# Substitutions at the interface of a minibinder and a CBM6 domain-containing protein

A glutamate stands out on this target, a CBM6 domain-containing protein: it places a negative charge beside a hydrophobic patch of isoleucine and leucine. The starting design, an 82-residue minibinder, lays its second helix across that patch and pairs its second strand with a strand of the target.

Target sequence: MLNAINVTEQTVNAAQNVIFGATRVRSRRCGCQSGWLNHIEGSGLFTLTNRGNQPMAVEIAYNANITAAAAGATAMAIRINGEAVGGTEMDYTVATANVYQNVSASTIIPVPAGTSLTVSVGNVSAGAVLVKDANIIIKKLA

Starting binder sequence: MSMEDFFTPEEMREMMRIFEEFRREGVTGRLSFSFDADGFPILSPAIVNIDGDPDNFAKMRRFYRRLRRIFLRAFRRARRRS

In silico complex, binder last:
Amino acid sequence: MLNAINVTEQTVNAAQNVIFGATRVRSRRCGCQSGWLNHIEGSGLFTLTNRGNQPMAVEIAYNANITAAAAGATAMAIRINGEAVGGTEMDYTVATANVYQNVSASTIIPVPAGTSLTVSVGNVSAGAVLVKDANIIIKKLA
Amino acid sequence: MSMEDFFTPEEMREMMRIFEEFRREGVTGRLSFSFDADGFPILSPAIVNIDGDPDNFAKMRRFYRRLRRIFLRAFRRARRRS
């Protein structure tokens, strides 16, 4: 299991990813570069590598506080290989600029045997989104 | 692949009950299944937790965990067959 966070406010422009800085928890089973999960602190990417001969099920859970500098629609999503995962879109229509709301999404995805996938959390709305207290947990379930 | 190909009839009934309960509870959020290109189910909740309401979050978490248990049972079964 890996838990990465970024408590500071960041601007996530359209189509860009949330950046995660500090790692709070890293399981020995993940391993850094040699395990099934790789993440460089300060990046927006997590690489899942299945070196086994069976598919694995990975749970991705994300929460943060989001807003925008202007009223309008905002949306974030969990992405696999840069593509938004259906059902993970976190919609928040900002009524008053700079008023934060908590959003969260989870997903359970397969990682096929012998493959690698990238995970990120991206802004899928047209305008910039302000994100703070970003928190991600990645766990192998099976 | 369809849901009926992946889940047993009993699992299908249990999931339908969970979705019915979810709809009745008025949770601010989304709870969905979809299937990837290989036919494996993807389970995804998404929540906007208005005013940080702990009851709304707790309800969504309970529904998600119930569906997750069914998902994992079916995933492990499918993996054994492959």
């Amino acid at each position: 299991m890996l838990n990465a966070i970024n408590v500071t406010e960041q601007t996530v422009n359209a189509a860009q990813n949330v950046i995660f800085g500090a790692t709070r928890v890293r399981s020995r089973r993940c391993g850094c570069q040699s395990g099934w999960l790789n993440h460089i602190e300060g990046s927006g990417l997590f690489t899942l590598t299945n070196r086994g001969n069976q598919p694995m099920a990975v749970e991705i859970a994300y929460n943060a506080n989001i807003t925008a500098a202007a009223a309008g629609a905002t949306a974030m999503a969990i992405r696999i290989n840069g593509e938004a995962v259906g059902g993970t879109e976190m919609d928040y229509t900002v009524a008053t600029a700079n008023v934060y709301q908590n959003v969260s999404a989870s997903t359970i995805i397969p990682v096929p045997a012998g493959t690698s996938l990238t995970v990120s959390v991206g802004n899928v709305s047209a305008g910039a989104v302000l994100v703070k207290d970003a928190n991600i947990i990645i766990k192998k379930l099976a | 692949m369809s849901m009926e190909d992946f889940f047993t009839p009993e699992e299908m009934r249990e999931m339908m009950r969970i979705f019915e309960e979810f709809r009745r509870e008025g949770v601010t959020g989304r709870l969905s299944f979809s299937f990837d290109a290989d036919g494996f189910p993807i389970l995804s909740p998404a929540i906007v937790n208005i005013d940080g309401d702990p009851d709304n979050f707790a309800k969504m978490r309970r529904f998600y965990r119930r569906l997750r248990r069914i998902f994992l049972r079916a995933f492990r079964r499918a993996r054994r067959r492959s």

Every structure and binding effect described here is predicted, and nothing has been measured. Each candidate makes substitutions in the template, the best binder so far, and is compared with it.

## Candidate 1

Q: What happens with Arg79→Leu, near the end of the binder's second helix?

A: It comes out far behind in the prediction. Arginine rests against the target's Gln54, Pro55 and Ala142 and hydrogen-bonds to the Pro55 backbone. With leucine, no reliable complex emerges, perhaps because this shorter, nonpolar side chain cannot supply that bond.

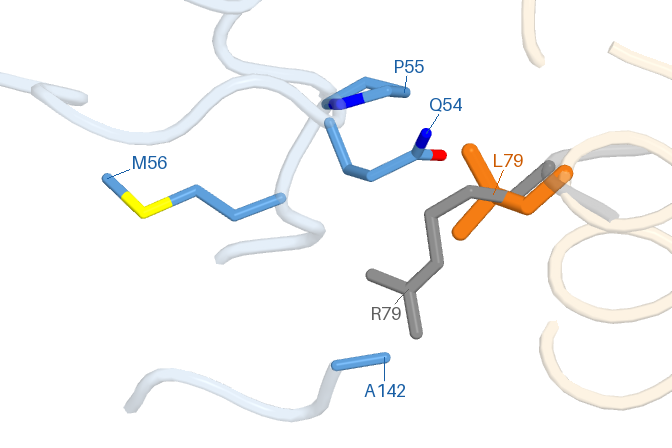
Arg79→Leu overlaid on the template's pose, with the old side chain gray, the new one orange, and target Gln54, Pro55, Met56 and Ala142 blue. Throughout, dashed lines are the polar contacts of just the one model drawn; only those that persist from model to model count as bonds in the text.

## Candidate 2

Q: How does Leu43→Ile/Val48→Leu/Tyr64→Asn/Phe75→Lys fare?

A: The set is predicted to be very harmful, and the binder's placement becomes uncertain. In the template's helix, Tyr64 hydrogen-bonds to target Glu59, while Phe75 covers target Pro55, Met56, Ala57 and Ala142. Losing these rings may matter more than the conservative strand substitutions, but their effects cannot be separated.

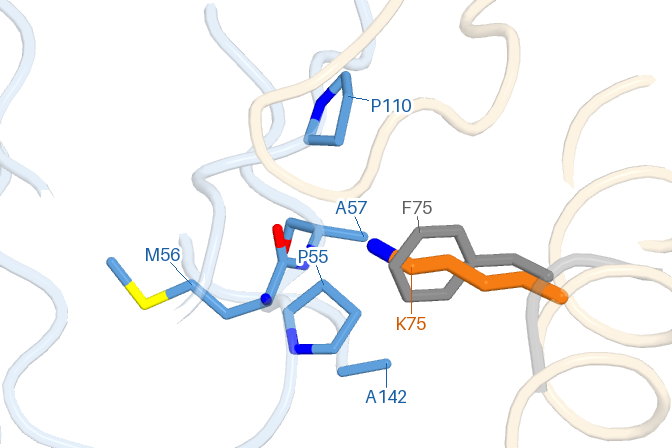
Phe75→Lys on the template's pose, near target Pro55, Met56, Ala57 and Ala142.

## Candidate 3

Q: What does Arg68→His do in the middle of the helix?

A: It puts the binder far behind in the prediction. Arginine forms a salt bridge with target Glu59 and lies against target Ile108 and Leu141. Histidine, which yields no dependable pose, is probably too short and too seldom charged to do the same.

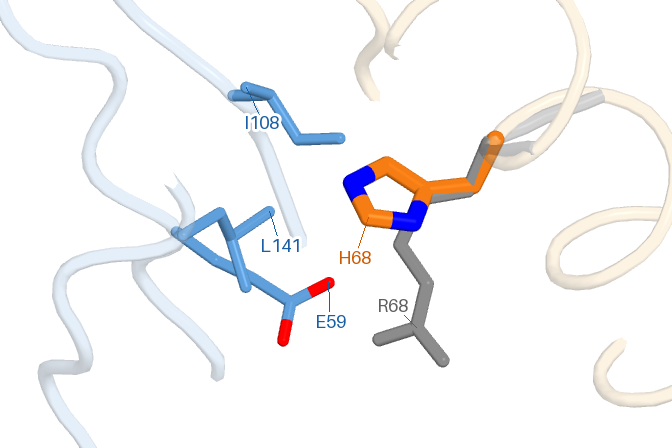
Arg68→His on the template's pose, with target Glu59, Ile108 and Leu141.

## Candidate 4

Q: Where does Arg30→Lys/Ala58→Arg/Arg68→Lys/Phe71→Tyr leave the binder?

A: It comes out far ahead in the prediction and becomes the template. On the binder's first strand, Lys30 keeps the salt bridge to target Asp91 and adds a hydrogen bond to the target's Glu89 backbone. Binder Val48 also gains packing against target Met90. In the helix, Lys68 and Tyr71 preserve their predecessors' contacts, and position 58 still makes no lasting one. No single substitution can claim the gain.

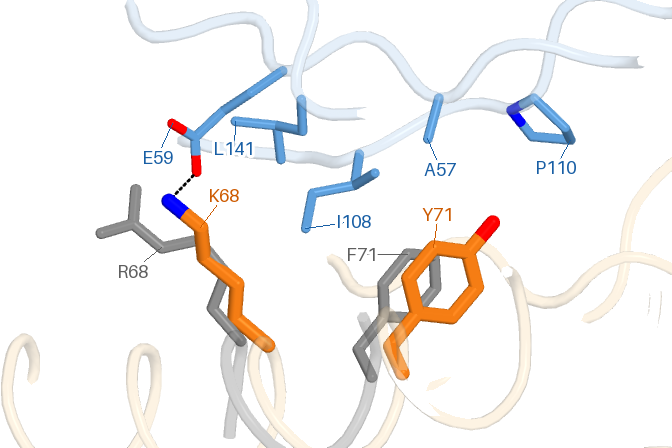
Arg68→Lys/Phe71→Tyr beside target Glu59, Ile108 and Leu141.

## Candidate 5

Q: What should we expect from Leu43→Met/Ala46→Ser/Tyr64→Met/Phe75→Tyr?

A: This combination is predicted to be very harmful, leaving no trustworthy pose. Methionine cannot reproduce Tyr64's hydroxyl bond to target Glu59, and Tyr75 brings a hydroxyl to the largely nonpolar patch around target Pro55. Either could be responsible, as could the strand substitutions.

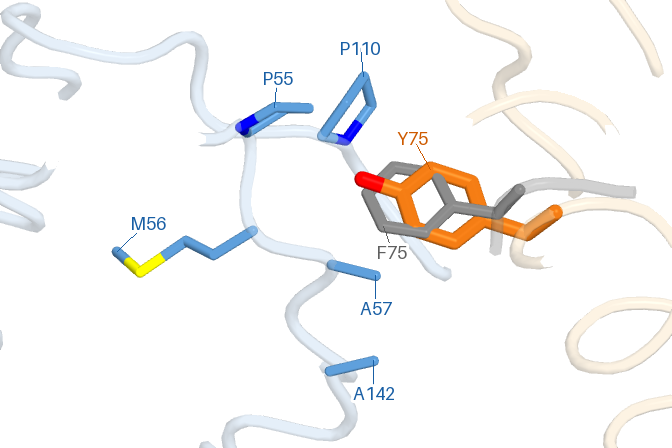
Phe75→Tyr among target Pro55, Met56, Ala57 and Ala142.

## Candidate 6

Q: How does the binder respond to Phe75→Ile/Arg79→Asn?

A: It falls far behind in the prediction. Of phenylalanine's partners on the target, Ile75 retains only Ala57. Asn79 contacts target Gln54 but gives up Pro55 and Ala142. The smaller side chains seem to leave this patch poorly covered, and new contacts along the binder's strands do not compensate.

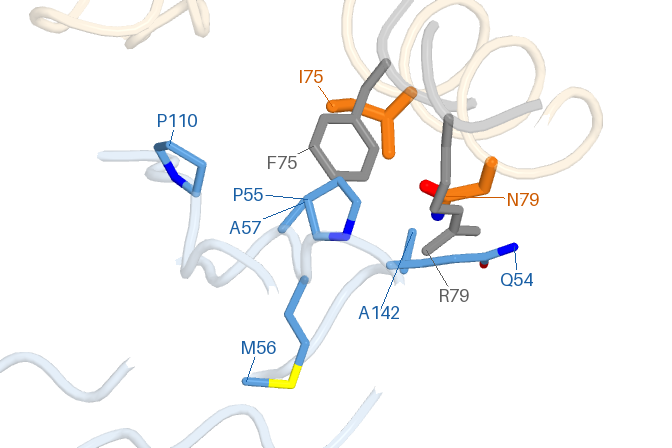
Phe75→Ile/Arg79→Asn with target Gln54, Pro55, Ala57 and Ala142.

## Candidate 7

Q: What about Lys68→Tyr alone?

A: The substitution is predicted to be very harmful. Lysine pairs with target Glu59 while touching target Ile108 and Leu141, whereas the tyrosine variant cannot be placed with confidence. Together with the histidine result, this suggests a need for a positive charge on a long, flexible chain.

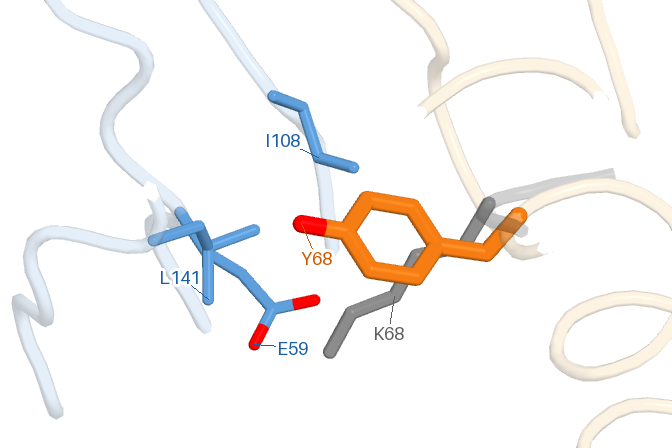
Lys68→Tyr on the template's pose, facing target Glu59, Ile108 and Leu141.

## Candidate 8

Q: What follows from Ile42→Tyr/Leu72→Tyr, in strand and helix respectively?

A: The pair lands far behind in the prediction, without a convincing complex. In the template, Ile42 meets target Ile109 and Pro110, and Leu72 meets target Leu141. Tyrosine may be too bulky or polar for either of these hydrophobic spots.

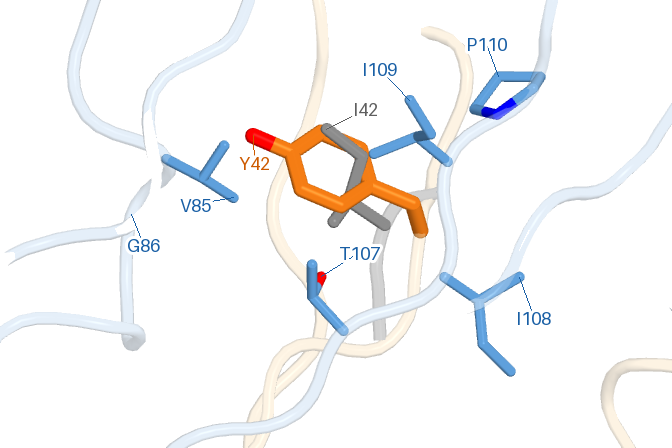
Ile42→Tyr on the template's pose, near target Val85, Ile109 and Pro110.

## Candidate 9

Q: What is the effect of Pro45→Ser in the binder's second strand?

A: It is predicted to be helpful and is carried forward. The template's proline only grazes target Ser106, while serine makes a backbone hydrogen bond with it. Further along, binder Asn49 pairs with target Asn102 and binder Val48 gains packing on target Asp91 and Val103, though binder Ile50 loses its bond to target Gln101. Serine has the backbone NH that proline lacks, which plausibly allows more regular strand pairing.

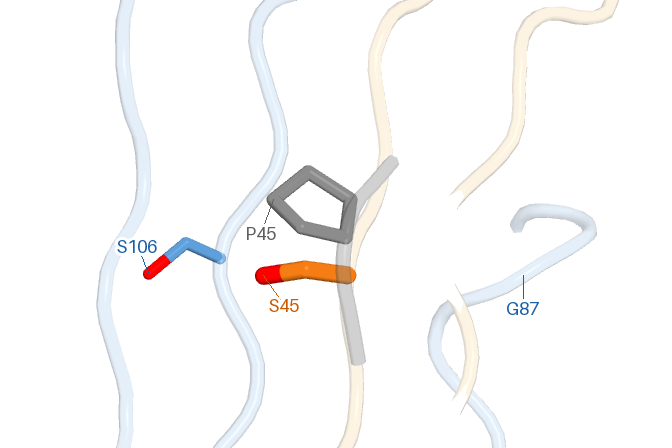
Pro45→Ser beside target Gly87 and Ser106.

## Candidate 10

Q: How does Phe40→Met/Ala46→Ser, on the same strand, compare?

A: It comes out ahead in the prediction and is the new template. Met40 touches target Pro110 as phenylalanine does. Ser46 keeps alanine's contact with target Thr88, adds Ala105, and hydrogen-bonds to the target backbone at Gly87 and Glu89. Binder Arg76 also engages target Leu141 and Ala142. A small hydroxyl satisfying the loop's backbone is an attractive explanation, though serine is not tested alone.

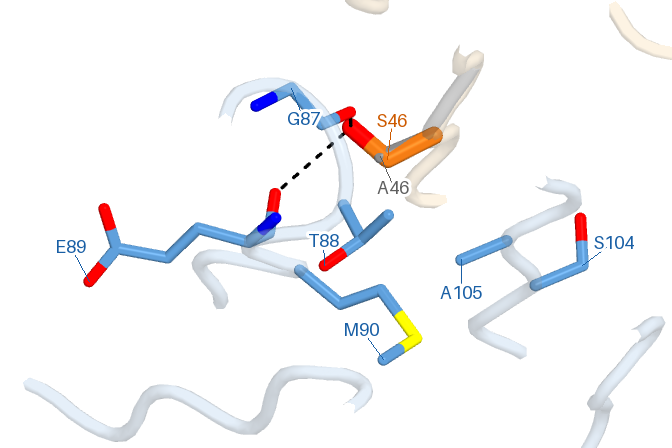
Ala46→Ser with target Gly87, Thr88, Glu89 and Ala105.

## Candidate 11

Q: What comes of Ile47→Val/Asp51→Asn?

A: The pair is predicted to be harmless but brings no gain, so the template stays. Val47 loses isoleucine's packing on target Ser104 yet keeps the backbone bond, and Asn51, in the following loop, preserves the backbone bond to target Gln101. Main-chain contacts apparently tolerate these similar side chains.

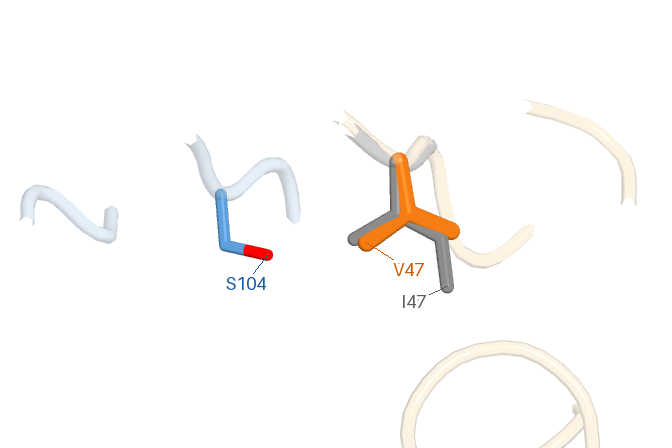
Ile47→Val next to target Ser104.

## Candidate 12

Q: Where does Ser44→Asn/Val48→Trp/Ile50→Tyr/Tyr71→Phe stand?

A: It comes out behind in the prediction. Asn44 keeps serine's hydrogen bonds and Phe71 still meets target Ile108. However, Trp48 loses valine's contacts with target Tyr92 and Val103, Tyr50 only brushes target Gln101, and binder Lys30 lets go of target Glu89 and Asp91. The larger rings may fit this end of the interface poorly.

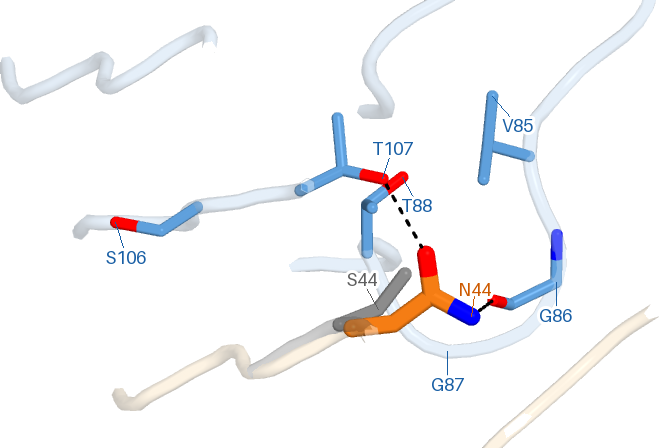
Ser44→Asn near target Gly86, Gly87, Thr88 and Thr107.

## Candidate 13

Q: What happens to the binder with Pro41→Val/Ser46→Val?

A: It drops far behind in the prediction and has no well-defined pose. Valine lacks the hydroxyl that Ser46 offers to the target backbone at Gly87 and Glu89, and its branch may crowd that loop. Pro41 hardly meets the target, but it could matter to the binder's own shape.

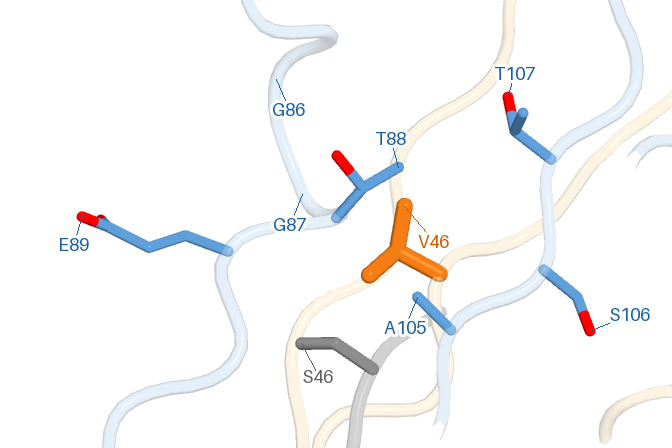
Ser46→Val on the template's pose, with target Gly87, Thr88, Glu89 and Ala105.

## Candidate 14

Q: How does Val48→Ala/Tyr64→Thr/Tyr71→Ala/Arg79→Met turn out?

A: Together these are predicted to be very harmful. Ala48 merely skims the target, Thr64 loses the hydrogen bond to target Glu59, and Ala71 no longer reaches target Ile108. Met79 still touches target Pro55 and Ala142, but without arginine's hydrogen bond. The cost probably reflects thinner contact across both strand and helix.

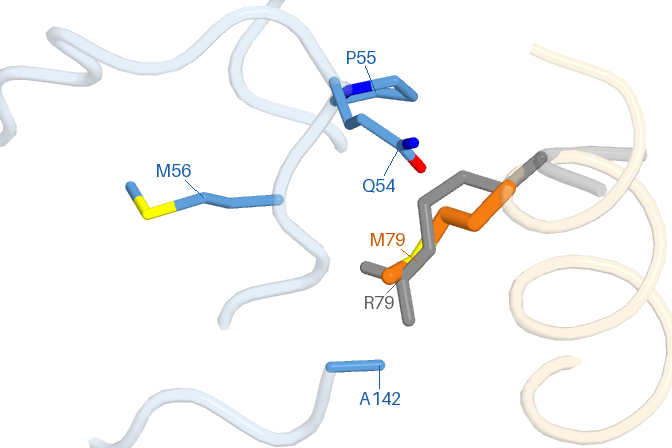
Arg79→Met beside target Gln54, Pro55, Met56 and Ala142.

## Candidate 15

Q: What do we get from Asp36→Ala/Ser44→Ala/Val48→Phe/Tyr64→Leu?

A: The candidate finishes far behind in the prediction. Ala44 forfeits hydrogen bonds to target Gly86 and Thr107, Leu64 forfeits the bond to target Glu59, and Phe48 misses target Tyr92 and Val103. Ala36 gains packing on target Pro110, but this and other new strand contacts seem unable to offset the losses.

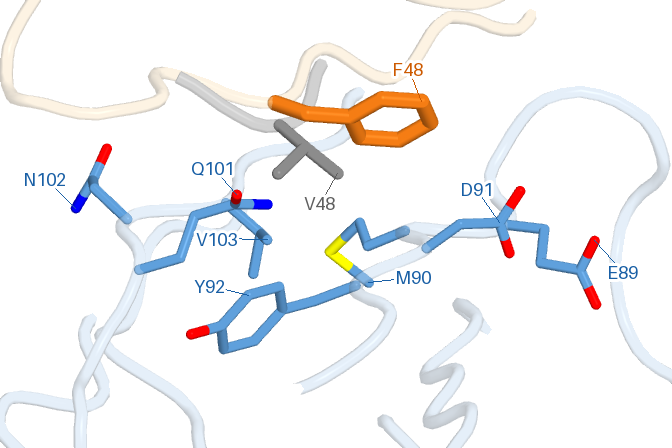
Val48→Phe among target Met90, Asp91, Tyr92 and Val103.

## Candidate 16

Q: And Ser44→Gln/Ser46→Tyr?

A: This pair is predicted to be harmful. Gln44 lies against target Val85 and Gly87, and Tyr46 spreads along the target from Gly87 to Met90. Yet the serines' hydrogen bonds disappear, as do binder Lys30's links to target Glu89 and Asp91. Broader packing appears a poor trade for polar contacts here.

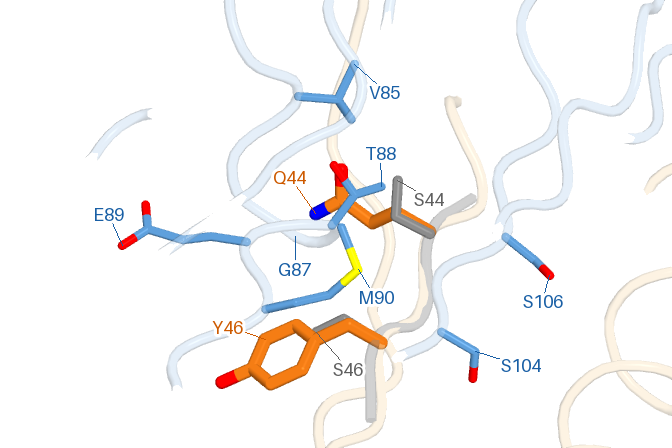
Ser44→Gln/Ser46→Tyr with target Val85, Gly87, Thr88, Glu89 and Met90.

## Candidate 17

Q: What is the result of Ile47→Ser/Asn49→Leu/Asp51→Gln/Phe75→Met?

A: The prediction puts it behind the template. Ser47 and Leu49 maintain the backbone pairing, but Gln51 loses hold of target Gln101. Met75 keeps target Pro55 and Ala57 while missing Met56 and Ala142, and neighboring binder Arg76 loses its contacts. Loosening in either region could account for the outcome.

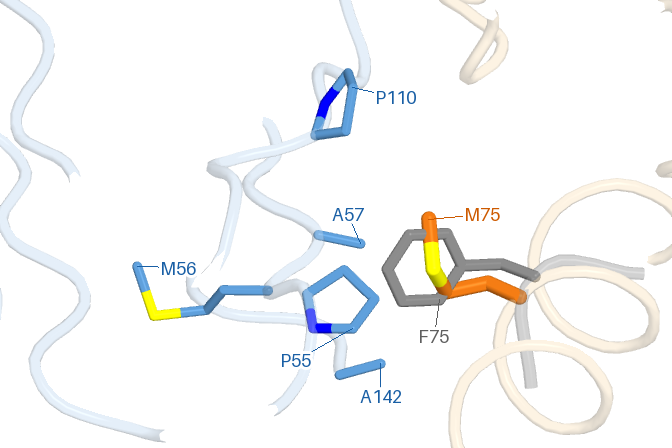
Phe75→Met near target Pro55, Met56, Ala57 and Ala142.

## Candidate 18

Q: How does Ser34→Trp/Pro41→Ile/Ile50→Thr/Lys68→Arg do?

A: It comes out about level in the prediction and is not adopted. Trp34 adds packing on target Gly86 and Gly87, Thr50 loosens contact with target Gln101, and position 41 stays peripheral. Arg68 preserves the salt bridge to target Glu59, although it approaches the like charge of target Lys139. Small gains and losses may cancel.

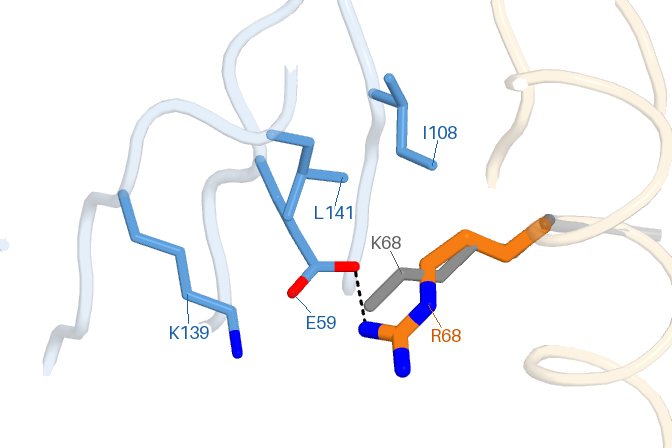
Lys68→Arg with target Glu59, Ile108, Lys139 and Leu141.

## Candidate 19

Q: What does Ile42→Arg/Ser46→Ala/Ile47→Val/Arg79→Pro bring?

A: The set is predicted to be very harmful, and no credible bound arrangement results. Arg42 puts a charge where isoleucine meets target Ile109, Ala46 removes the hydroxyl facing the target loop, and Pro79 replaces a hydrogen-bonding side chain with a helix breaker. Any of these could contribute.

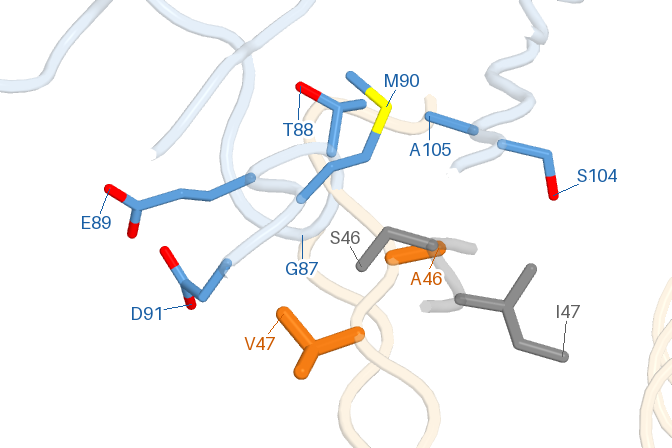
Ser46→Ala/Ile47→Val on the template's pose, near target Gly87, Glu89, Ser104 and Ala105.

## What the predictions favor

The best design is candidate 10, which comes out far ahead of the start in the prediction. It carries Arg30→Lys/Phe40→Met/Pro45→Ser/Ala46→Ser/Ala58→Arg/Arg68→Lys/Phe71→Tyr.

Final binder sequence: MSMEDFFTPEEMREMMRIFEEFRREGVTGKLSFSFDADGMPILSSSIVNIDGDPDNFRKMRRFYRRLKRIYLRAFRRARRRS

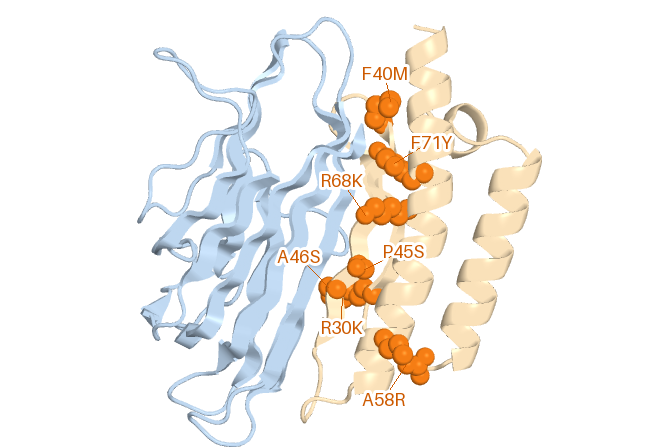
The final complex, with the target pale blue, the binder pale orange, and side chains that differ from the start as orange spheres.

The predictions favor a binder strand whose backbone, at positions 43, 45, 47 and 49, pairs with target Ile108, Ser106, Ser104 and Asn102, with serine preferred to proline at 45. Small hydroxyl side chains at binder positions 44 and 46 suit the target's glycine-containing loop. Aliphatic residues at 42 and 48 supply packing, and binder Lys30 complements target Glu89 and Asp91.

On the binder's helix, they favor lysine or arginine at 68 and tyrosine at 64, facing target Glu59. An aromatic ring at 71 and leucine at 72 cover target Ile108 and Leu141, while phenylalanine at 75 and arginine at 79 hold the patch around target Pro55 and Ala142.

The clearest things to avoid, each tested alone, are histidine or tyrosine at binder position 68 and leucine at 79. With less certainty, because the substitutions come in groups, the predictions also disfavor replacing binder Tyr64 or Phe75, putting large rings at 48, and trading the hydrogen bonds of Ser44 and Ser46 for bulk.